The target is a PqqD family protein: MAKNTDDIFNASWKPSPDIASRKVANEIVLLNVKTSDYYSMNPTAVFVWELICKNTPLSEIIKTLAAEFGADAAKVRKDVVELVKTLESQKIISRSV

The starting binder is a nanobody, numbered sequentially: QVQLVESGGGSVQAGGSLRLSCAASGYTLSLYIIGWFRQAPGKEREGVAALIPSGGSTYYADSVKGRFTVSLDNAKNTVYLQMNSLKPEDTALYYCAALFFLRRDFGDSSPVSYWGQGTQVTVSA

Modelled complex:
Amino acid sequence: MAKNTDDIFNASWKPSPDIASRKVANEIVLLNVKTSDYYSMNPTAVFVWELICKNTPLSEIIKTLAAEFGADAAKVRKDVVELVKTLESQKIISRSV
Amino acid sequence: QVQLVESGGGSVQAGGSLRLSCAASGYTLSLYIIGWFRQAPGKEREGVAALIPSGGSTYYADSVKGRFTVSLDNAKNTVYLQMNSLKPEDTALYYCAALFFLRRDFGDSSPVSYWGQGTQVTVSA
Repeated sequence: MAKNTDDIFNASWKPSPDIASRKVANEIVLLNVKTSDYYSMNPTAVFVWELICKNTPLSEIIKTLAAEFGADAAKVRKDVVELVKTLESQKIISRSV
Repeated sequence: QVQLVESGGGSVQAGGSLRLSCAASGYTLSLYIIGWFRQAPGKEREGVAALIPSGGSTYYADSVKGRFTVSLDNAKNTVYLQMNSLKPEDTALYYCAALFFLRRDFGDSSPVSYWGQGTQVTVSA
């Protein structure tokens, strides 16, 4: 798990090779093909995950979300950092070499 | 900082109804799943219901399916749990929670990012 915010922003992220995403009915789900764990996620969280996996800088993701929701960028930053930490701890994303 | 404030708990006789509210602030609601959990005395905390705010998908534990309904008021950033046909075994401390993903079994596998303080529901026979 990343220890601090600077560490997360300095890292490069890639999707775990064990994670597949699918649209099922009106929701987007992630499947860990090794463990068979099956996650339902908020579509906005999946959108963020996809941008992370394309190496979009977190600062740009935060700016985009803040504009989309008319929200304070500092609050959006906290939520994005928490999302990245959770995705890493659950092995949905990992650091790039 | 994310804050979740539950309200609407109380005492009711079996067969009665209550509506719990979870008012959320300090966060981007569309990024989270909002879940309801409960803990009866001497028991482990268990998942009850969850809602994905964008798209409106809802999930229920088998023990409450057909009796409880989760819903969202976007204007108020508030998630509701309507509890009908209450039974004594529904007596518990009910918690609102914010999380990024839900394992469909409601087990111990989904990390919760934020918890509310809880609201007591007591159902007498």

All structures and effects described here are computed predictions, unverified by experiment.

When leucine 31 to arginine, isoleucine 33 to glutamate and leucine 102 to glycine are introduced into the nanobody, predicted binding is greatly weakened. No reliable pose emerges. Leu31 lay against target Thr44, Ala45 and Asp79, and Ile33 against target Met41, so charges probably suit these sites poorly. Glycine may also loosen the backbone pairing with target Ser40.

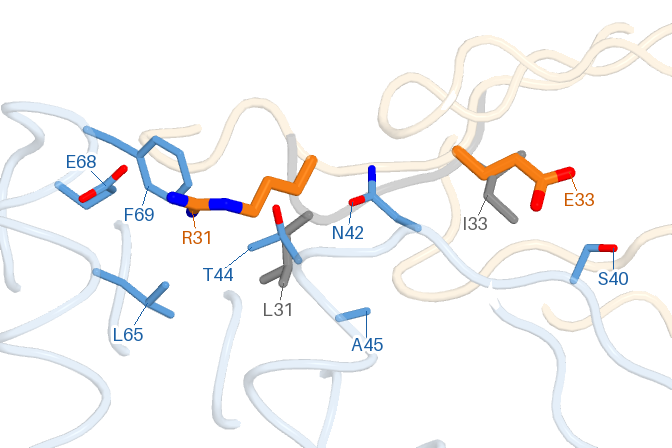
Leucine 31 to arginine and isoleucine 33 to glutamate, overlaid on the earlier pose (old side chains gray, new orange), near target Ser40, Thr44 and Ala45 (blue). In every panel, a dashed line is a polar contact in that particular model; the description keeps to bonds found in a majority of the models.

Threonine 28 to tyrosine, tyrosine 32 to isoleucine and phenylalanine 100 to tyrosine are together predicted to weaken binding. Both CDR1 substitutions remove hydrogen bonds to target Asp79. Tyr100 makes a new one to that residue's backbone, apparently too little compensation.

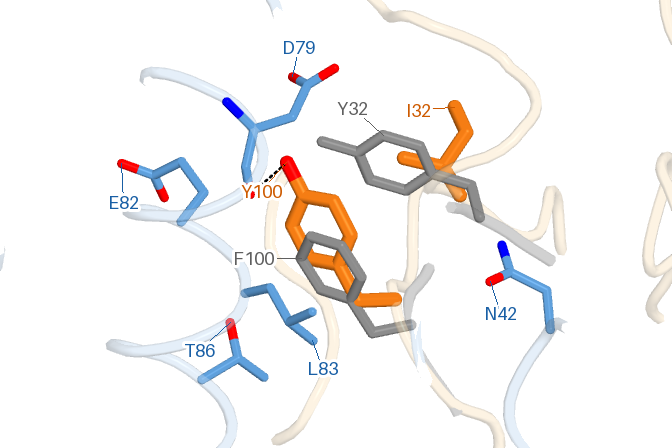
Phenylalanine 100 to tyrosine and tyrosine 32 to isoleucine, near target Asp79 and Glu82.

Engineered into the starting design, phenylalanine 101 to methionine and arginine 103 to lysine tighten modelled binding, making this variant the incumbent. Met101 keeps the ring's partners, target Tyr39, Met41, Thr86, Gln90 and Ile92, and its flexible chain may fit this largely hydrophobic patch more comfortably. Lys103 stays on target Tyr39 but lacks arginine's salt bridge to target Asp37. Neither substitution can be credited alone.

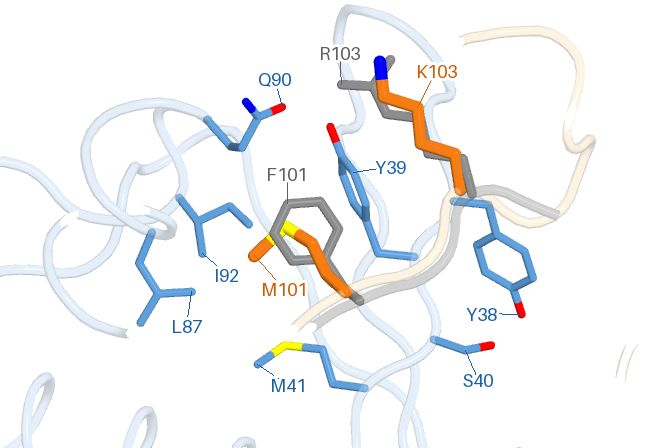
Phenylalanine 101 to methionine and arginine 103 to lysine, near target Tyr39 and Met41.

With leucine 29 to glycine, tyrosine 32 to asparagine and serine 57 to leucine, the predicted grip loosens sharply. The binder cannot be placed with confidence. Leu29 and Ser57 only grazed the target, whereas Tyr32 hydrogen-bonded to its Asn42 and Asp79, so I suspect the lost tyrosine, or a CDR1 made floppy by glycine.

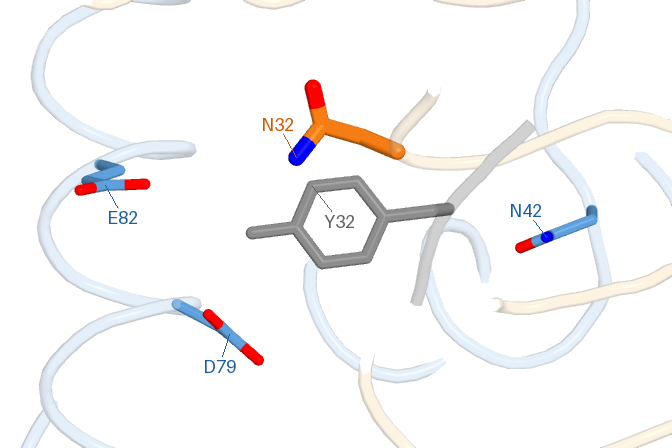
Tyrosine 32 to asparagine, near target Asn42 and Asp79.

If you change leucine 31 to valine and tyrosine 59 to glutamine, expected binding goes down. Val31 trades leucine's packing for a backbone hydrogen bond to target Asn42, while Gln59 loses tyrosine's hold on target Glu27 and Ser40. New contacts elsewhere, including binder Leu29 against target Phe69, seem not to cover the losses.

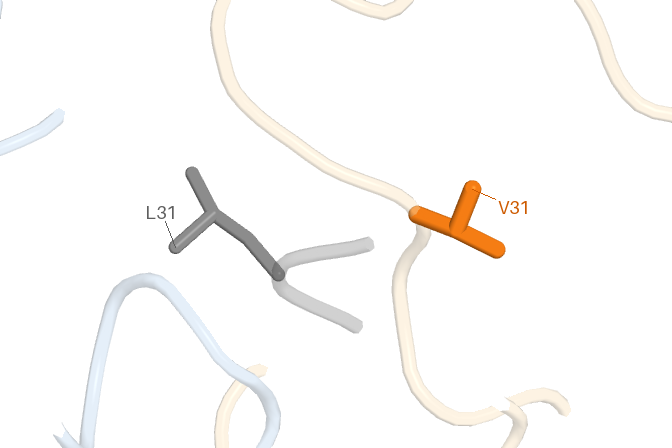
Leucine 31 to valine, with the old binder overlaid on the new pose.

When isoleucine 33 to lysine and proline 111 to serine enter the incumbent, computed binding is much weaker. Lys33 gains a hydrogen bond to target Ser40, but brings a charge beside target Met41, which may be costly. Ser111 loses proline's packing against target Thr86 and Gln90, and binder Arg104 loses its salt bridge to target Glu27.

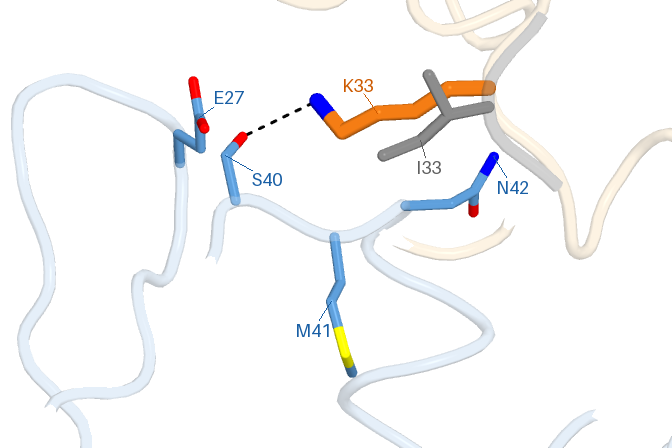
Isoleucine 33 to lysine, near target Ser40 and Met41.

Serine 30 to arginine, leucine 31 to serine and phenylalanine 100 to glutamate are predicted to weaken binding severely. There is no trustworthy pose, but Phe100 rested on target Glu82, Leu83 and Thr86. A carboxylate there would plausibly sacrifice hydrophobic contact and be repelled by the acidic helix.

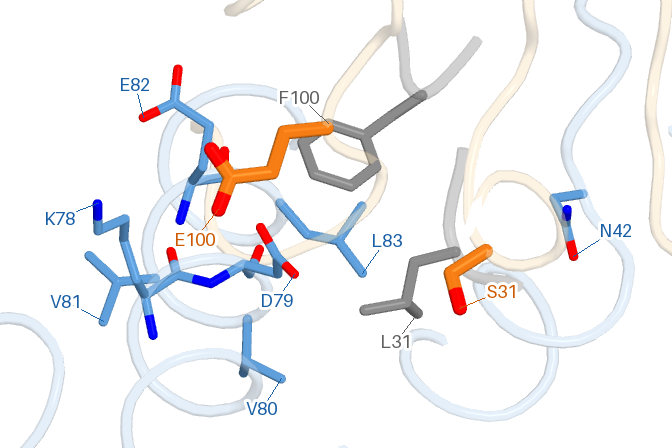
Phenylalanine 100 to glutamate and leucine 31 to serine, overlaid on the earlier pose near target Asp79 and Glu82.

Built into the incumbent, tyrosine 32 to asparagine, methionine 101 to phenylalanine and proline 111 to valine loosen modelled binding considerably. Phe101 adds contact with target Leu83 and Leu87, while Val111 keeps only target Gln90. Binder positions 28 and 32 both lose their hydrogen bonds to target Asp79, which may outweigh the added packing.

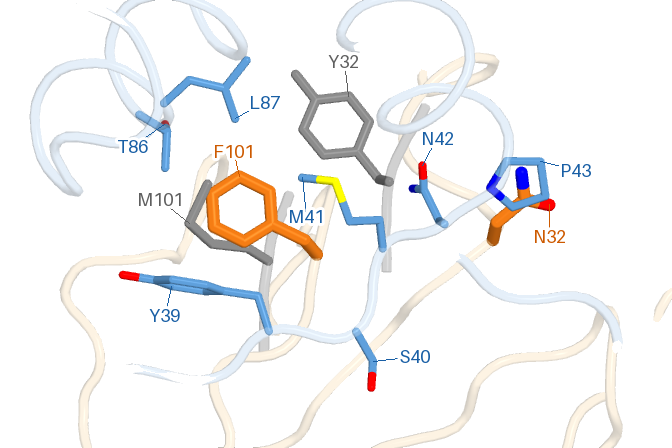
Methionine 101 to phenylalanine and tyrosine 32 to asparagine, near target Met41 and Asn42.

With phenylalanine 100 to tryptophan and methionine 101 to tyrosine, the expected grip is far looser. Trp100 gains a backbone pairing with target Asn42, but Tyr101 loses contact with target Ile92, and CDR1 sheds hydrogen bonds. The larger, more polar rings may be hard to bury here.

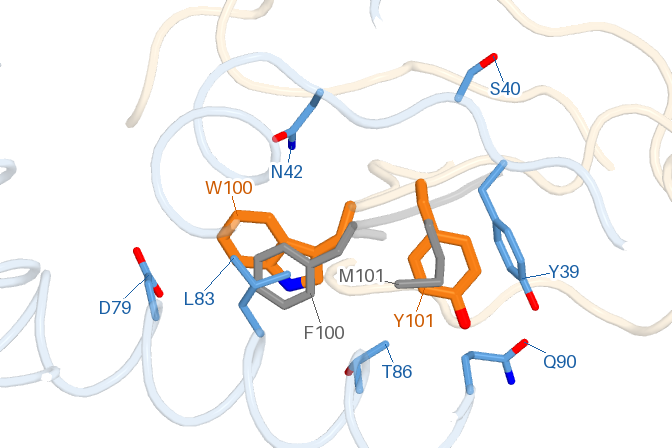
Methionine 101 to tyrosine and phenylalanine 100 to tryptophan, near target Tyr39 and Leu83.

If you change tyrosine 27 to arginine, isoleucine 33 to valine and phenylalanine 100 to methionine, predicted binding drops steeply. Arg27 finds target Phe69, but the shorter Val33 leaves target Met41, and Met100 retains only target Leu83. Thinner hydrophobic packing is a likely cause.

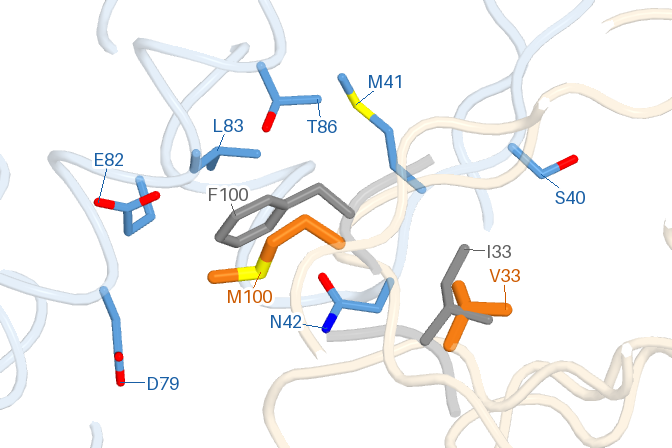
Phenylalanine 100 to methionine and isoleucine 33 to valine, near target Met41 and Leu83.

When tyrosine 27 to lysine, threonine 28 to arginine and methionine 101 to threonine are introduced, computed binding is greatly weakened. The pose is too uncertain to read. Threonine is probably too short and polar to replace Met101, and the added positive charges evidently offer no rescue, despite target Asp79 nearby.

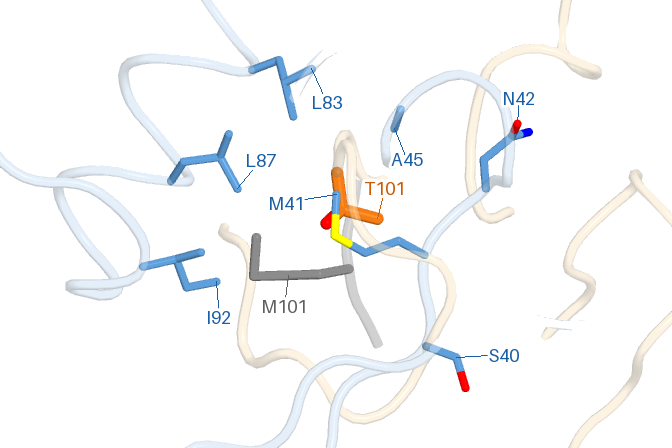
Methionine 101 to threonine, overlaid on the earlier pose near target Met41, Leu87 and Ile92.

Serine 30 to glutamine, leucine 31 to glutamine and leucine 102 to alanine are predicted to weaken binding substantially. Gln30 lies against target Pro43 and Phe69, but Gln31 lacks leucine's packing, and binder Tyr32 loses its hydrogen bonds. Ala102 still pairs with target Ser40, as a backbone interaction allows.

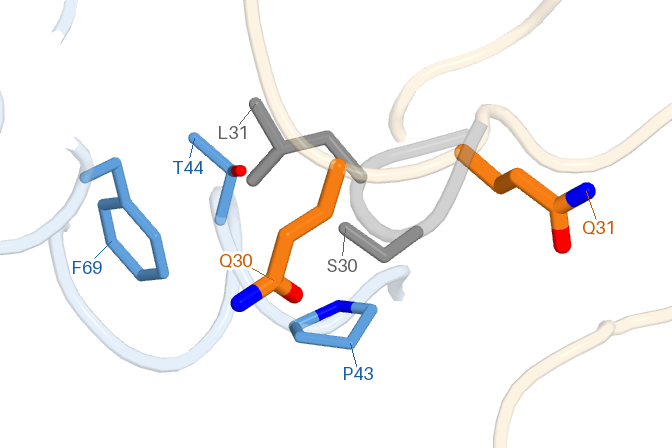
Leucine 31 to glutamine and serine 30 to glutamine near target Pro43 and Phe69, with the old binder overlaid on the new pose.

Engineered into the incumbent, serine 57 to threonine, tyrosine 59 to methionine and aspartate 108 to serine loosen modelled binding. None of the new residues engages the target consistently. Methionine cannot replace the hydrogen bond from Tyr59 to target Glu27, echoing the earlier glutamine substitution.

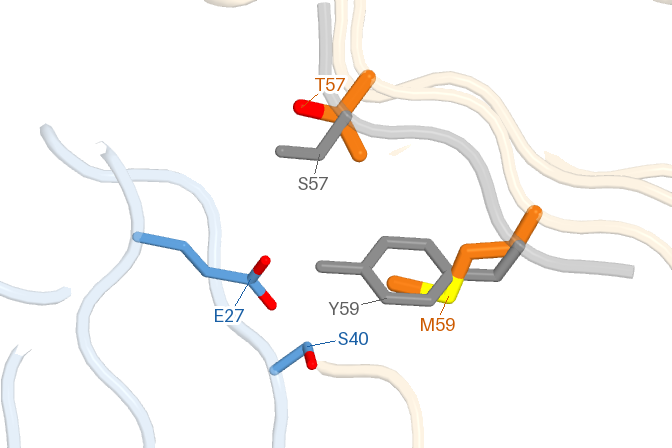
Tyrosine 59 to methionine and serine 57 to threonine, near target Glu27 and Ser40.

With leucine 31 to alanine, phenylalanine 100 to leucine and proline 111 to serine, the predicted grip tightens, and all three carry forward. The pose shifts. Leu100 pairs its backbone with target Asn42 and sits against target Thr44, Asp79 and Leu83, partly taking over from Leu31. The Ala31 backbone also bonds to target Asn42, Ser111 settles on target Leu83 and Thr86, and binder Lys103 bonds to target Gln90.

Binder Thr28 loses its hydrogen bonds to target Asp79, as it did in several poorer variants, so these look dispensable. Ser111 also appeared in a much poorer variant, which suggests that these smaller side chains work in combination, perhaps by letting CDR3 seat differently.

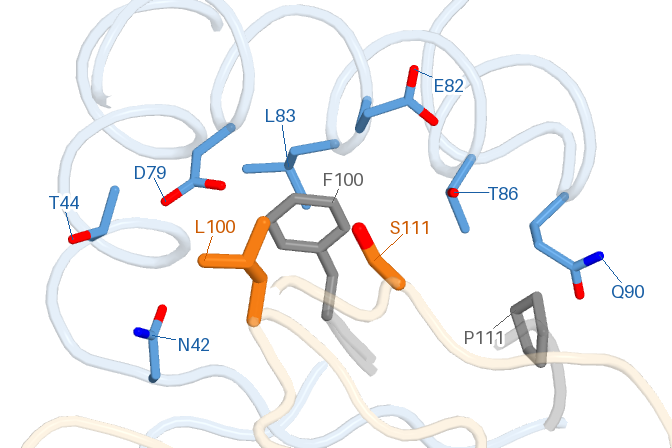
Phenylalanine 100 to leucine and proline 111 to serine, near target Asn42, Leu83 and Thr86.

If you now change tyrosine 59 to arginine, leucine 100 to phenylalanine and lysine 103 to leucine, expected binding falls a long way. No dependable pose remains. In the incumbent, Tyr59 bonds to target Glu27, and Lys103 bonds to target Gln90 and forms a salt bridge with target Asp37. Leucine can do neither of lysine's jobs, and phenylalanine may fit the shifted pose poorly.

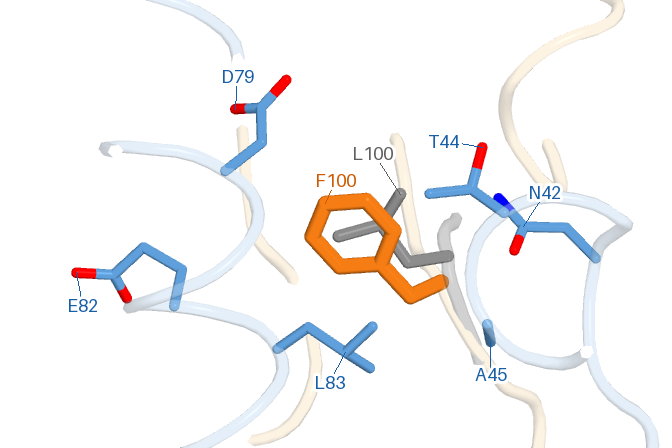
Leucine 100 to phenylalanine, near target Thr44, Asp79 and Leu83.

When tyrosine 32 to phenylalanine, phenylalanine 106 to leucine and tyrosine 114 to methionine are introduced, predicted binding improves, and this variant becomes the incumbent. Since the shift, Tyr32 has only brushed target Asn42 and Asp79, so its hydroxyl is probably expendable. Position 106 has no lasting contact before or after, and Met114 touches target Lys75 less than tyrosine did. The contacts do not explain the gain.

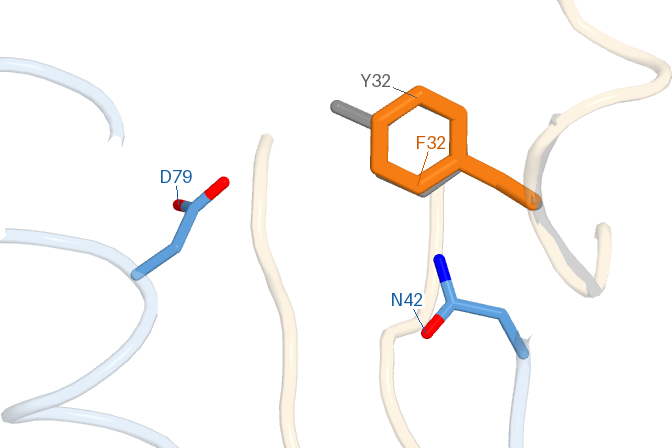
Tyrosine 32 to phenylalanine, near target Asn42 and Asp79.

That variant is the best overall, with a confidently modelled interface and far better predicted binding than the start. It carries Ala31, Phe32, Leu100, Met101, Lys103, Leu106, Ser111 and Met114: QVQLVESGGGSVQAGGSLRLSCAASGYTLSAFIIGWFRQAPGKEREGVAALIPSGGSTYYADSVKGRFTVSLDNAKNTVYLQMNSLKPEDTALYYCAALLMLKRDLGDSSSVSMWGQGTQVTVSA

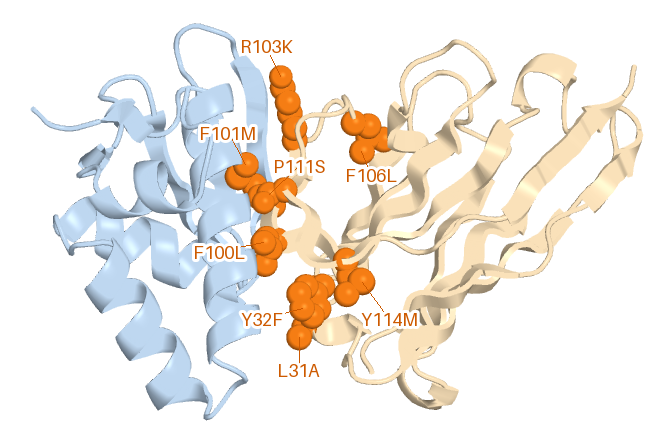
The final complex, target pale blue and binder pale orange, with substituted side chains as orange spheres.

The predictions favor a binder whose CDR3 runs along the target's strand, pairing the backbones of positions 100, 102 and 104 with target Asn42, Ser40 and Tyr38. They favor medium-sized hydrophobic side chains at the center: leucine at 100 against target Thr44 and Leu83, methionine at 101 among target Tyr39, Met41, Leu87 and Ile92, and isoleucine at 33 on target Met41. Around these, the preferred combination has small residues at 31 and 111, lysine at 103 for target Asp37 and Gln90, and hydrogen bonds from binder Tyr27 and Ser113 to target Lys75. Tyrosine at 59 seems worth keeping, although its bond to target Glu27 is not evident in the final model.

Since substitutions always came in groups, the warnings are inferences: the predictions disfavor charges at binder positions 31, 33 and 100, bulky polar rings at 100 and 101, and loss of the aromatic ring at 32.